Biochemist: Which surface of the target does the binder cover? The target is a bacterial phosphoenolpyruvate–glycerone phosphotransferase, or possibly one domain of it, and the binder has 69 residues.

Target: MLTMNAQQLRDMFLFVAHRLVDSEDFLTEIDIKIGDGDHGIGMATGFKNVLKDLPGAKLENAEDAFCEVGNILLDTMGGASGVLFGTMFISGIVKRAPSPTIDLRGFAEIFRASLDALKRRGKAKIGDKTMVDAFEPAVVALEQAADAGKDLKDGLADAAAAAKGGMEYTKQCVARFGRAKSYGEAAIGLQDAGATSVWLIYQSMADWAQDHLKG

Starting binder: MDEEALEIFLEELEELLKKMEKEIKILSDDEITEEDKKESMEDIKYYIRRMGLIVKIHLKQDEFEDIYE

The predicted pose of the binder on its target:
Amino acid sequence: MLTMNAQQLRDMFLFVAHRLVDSEDFLTEIDIKIGDGDHGIGMATGFKNVLKDLPGAKLENAEDAFCEVGNILLDTMGGASGVLFGTMFISGIVKRAPSPTIDLRGFAEIFRASLDALKRRGKAKIGDKTMVDAFEPAVVALEQAADAGKDLKDGLADAAAAAKGGMEYTKQCVARFGRAKSYGEAAIGLQDAGATSVWLIYQSMADWAQDHLKG
Amino acid sequence: MDEEALEIFLEELEELLKKMEKEIKILSDDEITEEDKKESMEDIKYYIRRMGLIVKIHLKQDEFEDIYE
Repeated sequence: MLTMNAQQLRDMFLFVAHRLVDSEDFLTEIDIKIGDGDHGIGMATGFKNVLKDLPGAKLENAEDAFCEVGNILLDTMGGASGVLFGTMFISGIVKRAPSPTIDLRGFAEIFRASLDALKRRGKAKIGDKTMVDAFEPAVVALEQAADAGKDLKDGLADAAAAAKGGMEYTKQCVARFGRAKSYGEAAIGLQDAGATSVWLIYQSMADWAQDHLKG
Repeated sequence: MDEEALEIFLEELEELLKKMEKEIKILSDDEITEEDKKESMEDIKYYIRRMGLIVKIHLKQDEFEDIYE
């Protein structure tokens, strides 16, 4: 399958939400080592509200699925995570014309625009030990897969693998932002919780697509 | 005040306003059908919702830059 409609996107994002809720303890264990231990709770809170509210949402266009997820996260996740992960889903659809379906190029365009907005607003870049370290490699992989003419299923798999590599790279990084900044070089060897959440999001999309999309 | 954040917000808002202006011109056309009017109104509603979302994000700008103080 080369495209997804709004209902397929809803189903995929519900699957993502289940995975992120189930990952609360894992993310908390990562975060408490170089943070305040709130990241896992925040992610679970936001995505529990996706599970509650997304099924009843009125989704007329494919972009509406992204919009609803992002809005729920903005309203319910709280703090920096709420705005960062809300922006991940919203900023990329802001300037798009509405459409009945989104293909691999569309996914790449949406997440590229969200990444660029996130980097401009937050000033983070590769190496700073943030979600950007997983998000940017995932976006590059989506773009490369689209340029290579891969189908959506394979492009999402490439993005998940790239996100994982970026998340692992954060183990080599000293944090420039957040509570982890105060740890300095003591943070080396430990992965960034936000980057781990980005990887989980992309891996969950890839897993859903493998199970539900033919291509 | 973060000048880059304001620039992003204004760029996004201006693009959305251009899209709404196109829809307003369609609504002002005496030759359009009632079906086309309804479609244009749904597109306006869609863009208004997006404007609300970019305002919400911009009002949370300090969360991006100063997670720690």

Structural biologist: A largely helical face, where target L74, V83, I90 and V94 offer nonpolar surface, bordered by basic K95, R120, R121 and K123 and acidic E60 and D75. The binder lays two helices and its C-terminal loop across it. All the structures and binding outcomes here are computed, and none is measured. Each trial modifies the best design so far, the template.

Biochemist: What happens with I57→V in helix 2 and F64→Q in the C-terminal loop?

Structural biologist: Predicted binding is reduced. Valine keeps target L74 and I90 but no longer reaches R121. F64 lies against target V83, L84, T87, L118, R121 and G122, whereas glutamine sits by G79 and A80, hydrogen-bonding to the A80 backbone. Lost nonpolar packing may be the cost, though neither replacement is isolated.

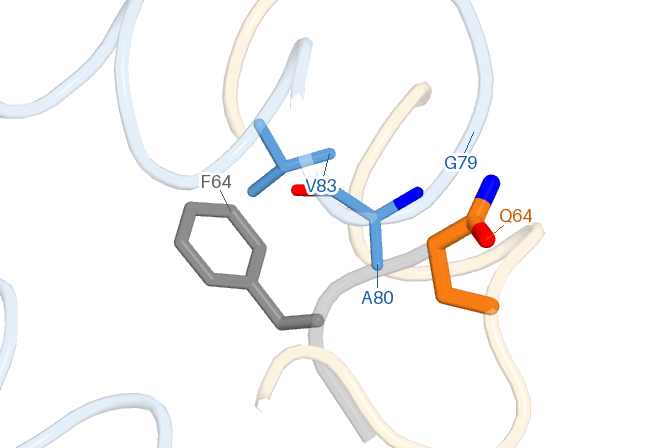
F64→Q near target G79, A80 and V83, with the old binder laid onto the new pose, the old side chain gray, the new one orange and target residues blue. Only one of the repeated predictions is pictured each time, with dashes for its possible hydrogen bonds; the discussion ignores those that don't recur across predictions.

Biochemist: And I8→F in helix 1 with R50→N in helix 2?

Structural biologist: This is a better predicted binder, and it becomes the template. Phenylalanine keeps isoleucine's contacts with target R120 and R121 and adds A117, plausibly because a broad ring suits arginine's flat end and aliphatic stem. R50 hydrogen-bonds to the target backbone at I93, V94 and R96; the shorter asparagine holds only V94, while binder Y46 takes up I93. Either replacement could be responsible.

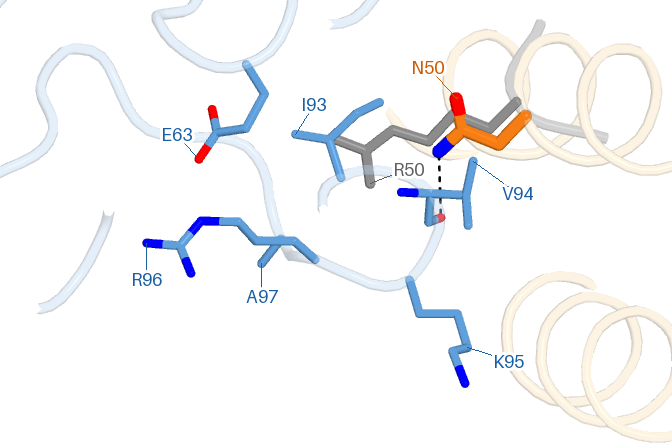
R50→N with target E63, I93, V94, K95, R96 and A97.

Biochemist: What about E12→R in helix 1 with F64→H?

Structural biologist: Computed binding goes down. In the template, binder E12 forms a salt bridge with target R121; arginine instead hydrogen-bonds to S91, bringing positive charge to an already basic area. F64 now rests on target G79, A80 and V83, and histidine loses V83. The charge reversal is a plausible culprit.

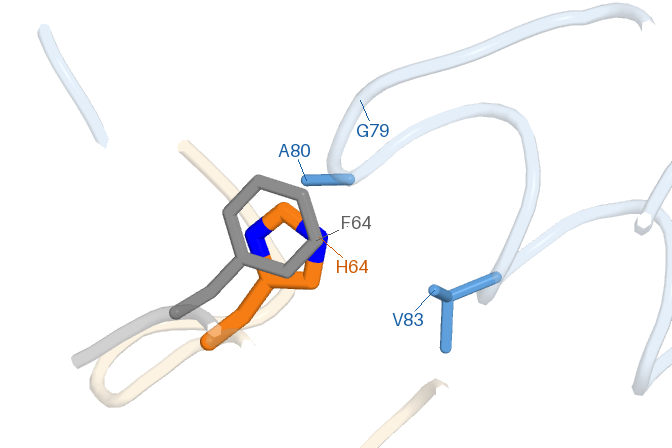
F64→H beside target G79, A80 and V83.

Biochemist: How do F8→I and L16→E, both in helix 1, fare?

Structural biologist: They make a poorer predicted binder. Isoleucine touches only target R120, giving up the ring's contacts with A117 and R121. Leucine and glutamate alike merely graze target V94. The contacts point toward the missing ring, although charged glutamate is also less suited than leucine to nonpolar surroundings.

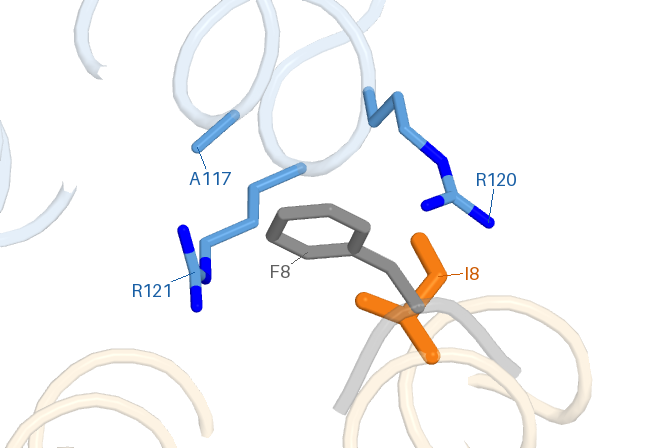
F8→I against target A117, R120 and R121.

Biochemist: Staying in helix 1, what of E4→R and E12→T?

Structural biologist: Predicted binding is essentially unchanged. Position 4 trades its salt bridge with target R120 for backbone hydrogen bonds to K119 and G122 and contact with K123. Threonine gives up the bridge to target R121 and leans on K95. Both bridges seem dispensable when other contacts take their place.

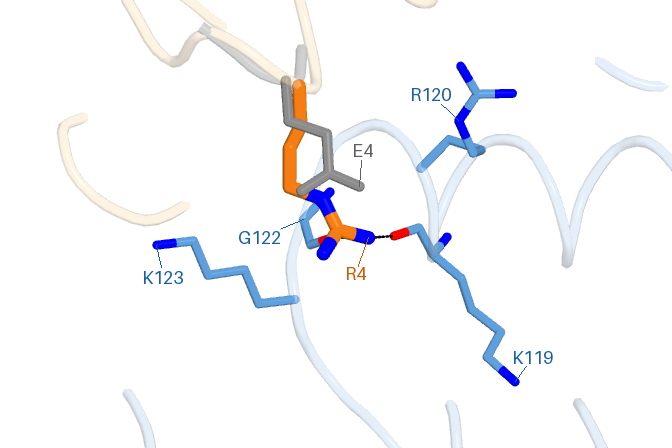
E4→R among target K119, R120, G122 and K123.

Biochemist: And E12→A with K56→R in helix 2?

Structural biologist: Here predicted binding is reduced. Arginine reproduces lysine's hydrogen bond to target N71, packing on L74 and salt bridge with D75. Alanine loses target R121 and hardly reaches K95, so perhaps it offers too little in exchange. Binder Y46 also loses its hydrogen bond to the target I93 backbone.

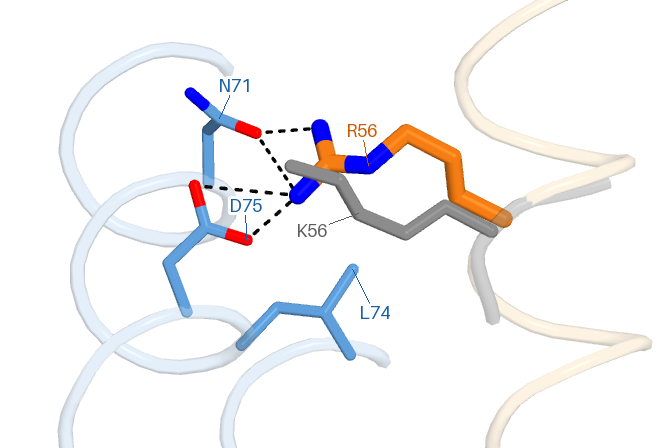
K56→R with target N71, L74 and D75.

Biochemist: What if E12→A comes with L53→F in helix 2?

Structural biologist: The result is a poorer predicted binder. Phenylalanine keeps leucine's contacts with target N71 and I90 and adds C67, while alanine again loses R121. The shared alanine is the natural suspect in both trials, but it never appears alone.

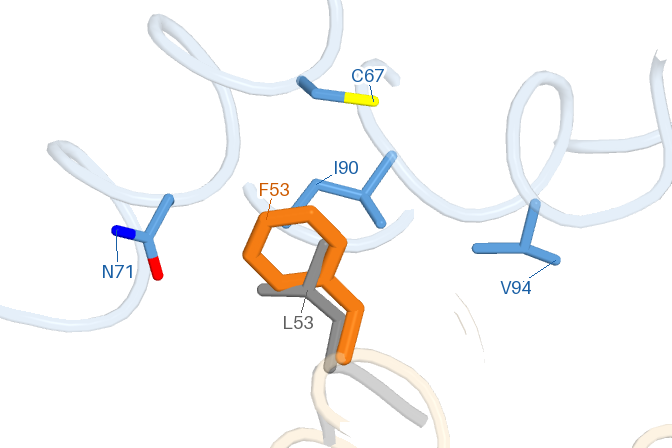
L53→F among target C67, N71, I90 and V94.

Biochemist: How about L16→F with Y46→R in helix 2?

Structural biologist: Computed binding holds about level. Phenylalanine settles against target V94, which leucine only brushes. Arginine keeps tyrosine's contact with target P98 but loses its backbone hydrogen bonds to I93 and R96. A gain may offset a loss, or neither may matter much.

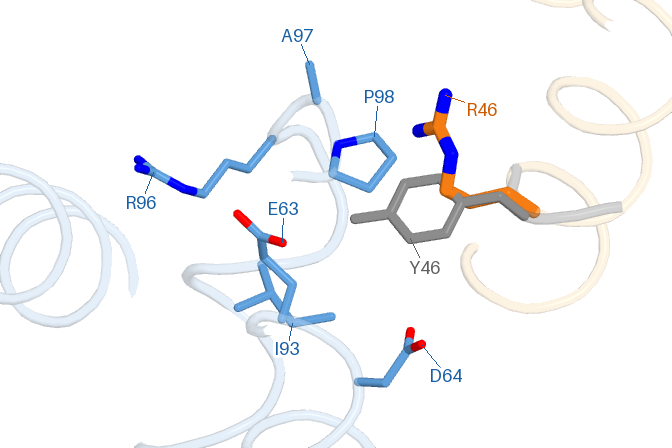
Y46→R near target E63, D64, I93, R96, A97 and P98.

Biochemist: What comes of E4→R with F64→I?

Structural biologist: Predicted binding stays about the same. Arginine again swaps the bridge to target R120 for contacts with K119, G122 and K123. Isoleucine covers target G79, A80 and V83 just as phenylalanine does, suggesting that this patch needs no aromatic ring.

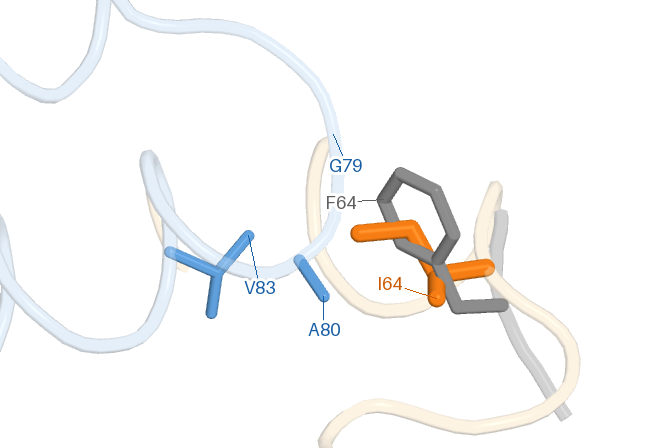
F64→I on target G79, A80 and V83.

Biochemist: And I57→V with D66→S in the C-terminal loop?

Structural biologist: There is no clear change in computed binding. This time valine keeps target R121 and loses L74 and I90. Serine abandons aspartate's contact with target F177 and its hydrogen bond to the G178 backbone. New contacts elsewhere, including binder H58 with target R121, may compensate. Valine's tolerance here hints that glutamine was the trouble in the first trial, though the template differs.

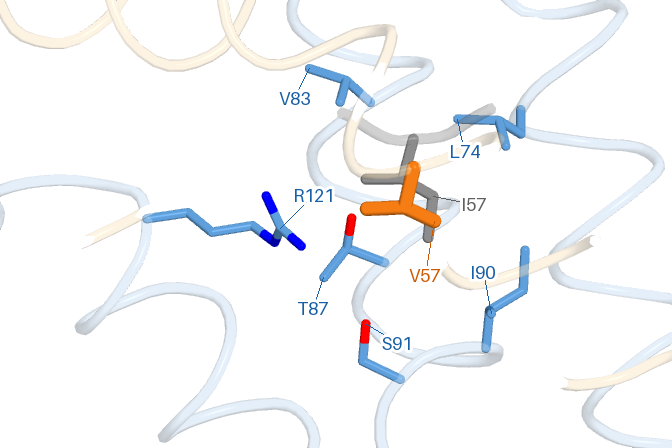
I57→V with target L74, V83, T87, I90, S91 and R121.

Biochemist: What do E15→L in helix 1 and Q61→M in helix 2 do?

Structural biologist: They leave predicted binding roughly unchanged. Leucine still touches target K95 but cannot form a salt bridge, a role binder E12 picks up. Methionine loses glutamine's hydrogen bond to the target R121 backbone, stays against that residue and adds V83. Polar and nonpolar contacts appear to trade evenly.

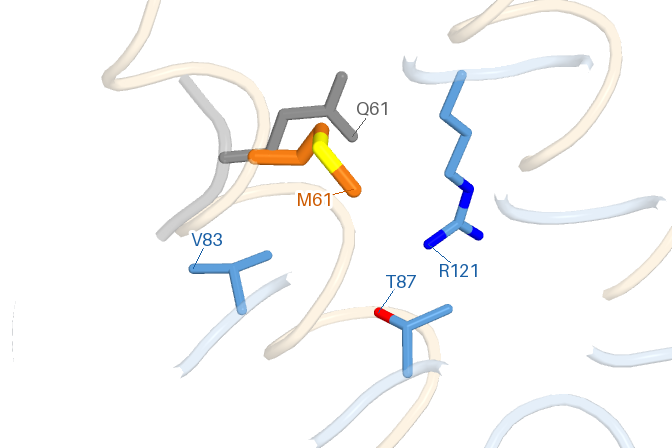
Q61→M beside target V83, T87 and R121.

Biochemist: And K19→E in helix 1 with F64→H?

Structural biologist: Computed binding hardly moves. Lysine rests against target K95, while glutamate finds no lasting partner despite its complementary charge. Histidine again keeps target G79 and A80 without V83. Its tolerance here strengthens the suspicion against E12→R earlier.

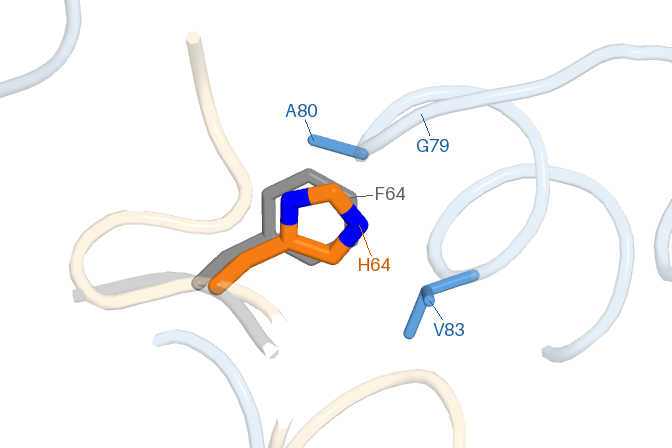
F64→H near target G79, A80 and V83.

Biochemist: What about F8→T with E69→R at the binder's C-terminus?

Structural biologist: Computed binding goes down. Threonine hydrogen-bonds to target R120 but loses the ring's packing across A117, R120 and R121. Arginine lets go of target G178, which glutamate touches. Both trials that remove F8 fare worse, suggesting that the ring matters, although each includes another replacement.

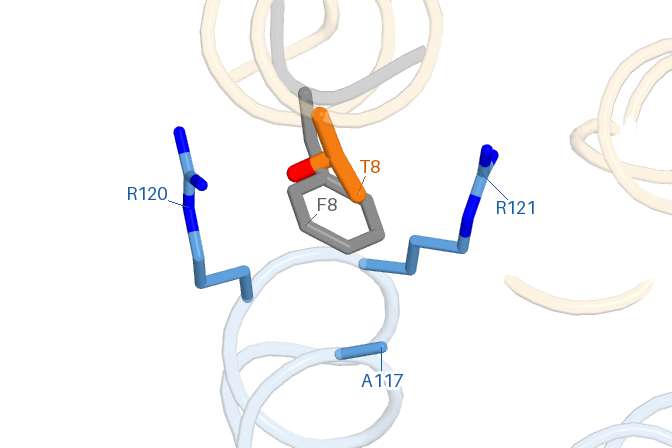
F8→T by target A117, R120 and R121.

Biochemist: How do D2→K, near the binder's N-terminus, and D66→N turn out?

Structural biologist: Predicted binding is much as before. Lysine loses aspartate's salt bridge with target K123, but binder E4 switches from R120 to take it over. Asparagine keeps target F177 without the G178 hydrogen bond. Neither aspartate looks essential.

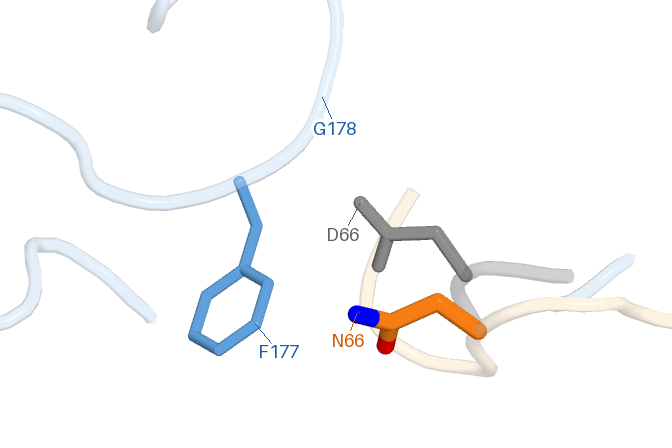
D66→N next to target F177 and G178.

Biochemist: And K19→L with E42→H in helix 2?

Structural biologist: Predicted binding is improved, and this becomes the template. Binder E42 sits close to target E60, like charge against like. Histidine packs on E60 and hydrogen-bonds to N61, while binder K45 gains a salt bridge with E60 and binder D43 meets P98. Leucine keeps the contact with target K95 without lysine's positive charge. Relief of repulsion may help at either site, though Y46→R with L16→F also separated the two glutamates without a clear gain.

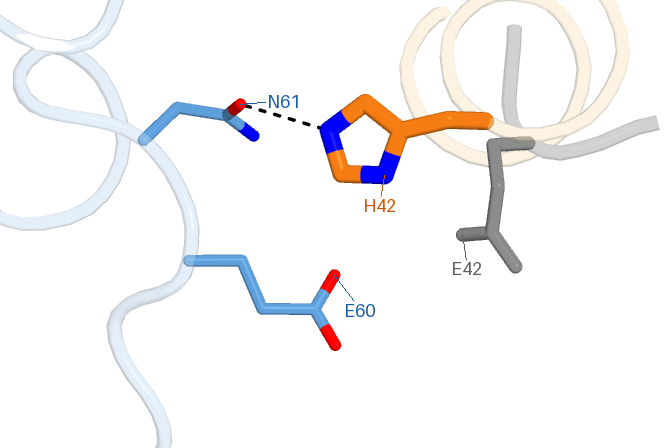
E42→H with target E60 and N61.

Biochemist: What happens with L16→Y and D43→E in helix 2?

Structural biologist: This is a far poorer predicted binder. Tyrosine hydrogen-bonds to the backbone of target V94, where leucine makes only glancing contact, and glutamate loses P98. Binder E15 and L19 both leave target K95, and H42 loses its bond to N61. That suggests a wider disturbance, but bulk alone cannot explain it, since phenylalanine was tolerated at 16 on the previous template.

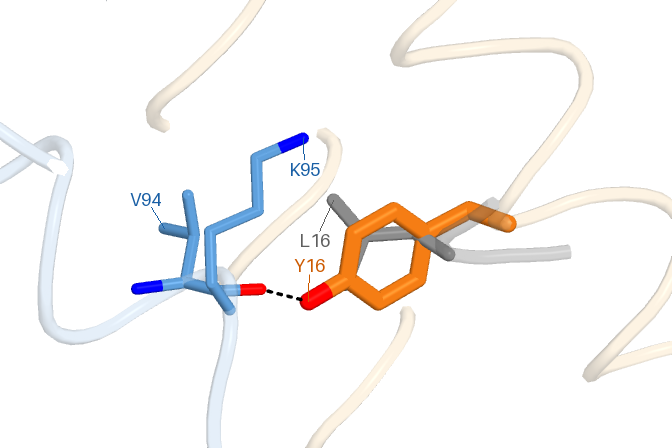
L16→Y beside target V94 and K95.

Biochemist: And F64→I with I67→Y, both in the C-terminal loop?

Structural biologist: Computed binding is about level. Binder I67 covers target V83, L84, R121 and G122; tyrosine moves to A80, F177 and G178, with a backbone hydrogen bond to G178. Isoleucine at 64 leaves target G79, keeps A80 and V83, and takes over L84 and R121. The loop seems able to cover this patch in different ways.

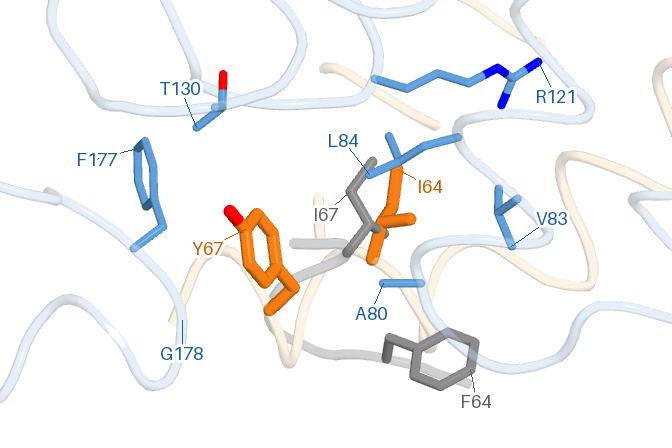
I67→Y and F64→I with target A80, V83, L84, R121, T130, F177 and G178.

Biochemist: What about D43→N with F64→I?

Structural biologist: Predicted binding is effectively unchanged. Asparagine retains target P98, and isoleucine retains G79, A80 and V83. Position 43 apparently needs no negative charge.

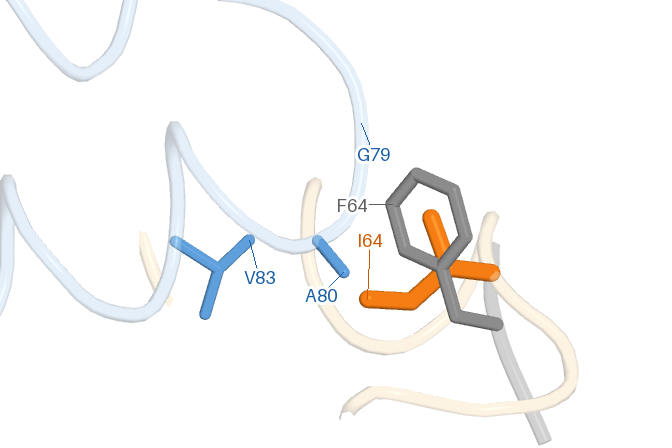
F64→I against target G79, A80 and V83.

Biochemist: Which design comes out best overall?

Structural biologist: The one carrying I8→F, K19→L, E42→H and R50→N. It is a far better predicted binder than the start, and its modelled interface is a confident one.

Final binder: MDEEALEFFLEELEELLKLMEKEIKILSDDEITEEDKKESMHDIKYYIRNMGLIVKIHLKQDEFEDIYE

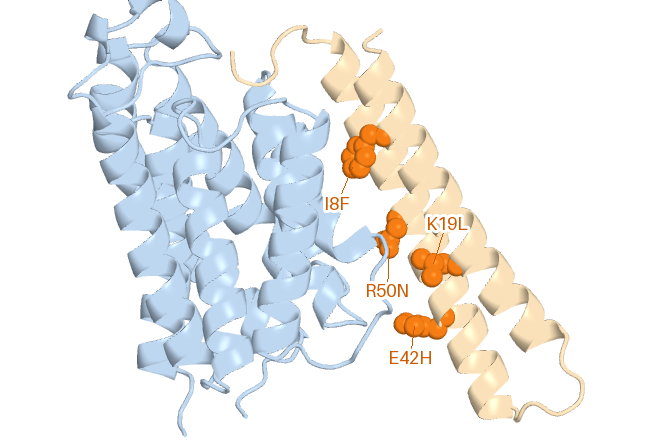
The whole final complex, with the target pale blue, the binder pale orange and side chains that differ from the start as orange spheres.

Biochemist: So what does this target want from a binder?

Structural biologist: The predictions favor a nonpolar center with polar partners around it. Binder L53, I54 and I57 cover target L74, I90 and V94, and K56 pairs with target D75. In helix 1, an aromatic ring at 8 suits target A117, R120 and R121, glutamates at 11, 12 and 15 meet the basic rim, and leucine at 19 rests on K95. In helix 2, histidine at 42 and lysine at 45 suit target E60, while Y46 and N50 bond to the target backbone from I93 to R96. In the loop, I67 and Y68 lie on target L84, and position 64 accepts phenylalanine or isoleucine.

The predictions argue against smaller side chains at 8, alanine or arginine at 12, possibly glutamine at 64, and especially L16→Y together with D43→E. Because the replacements all come in pairs, these preferences for single positions remain inferences.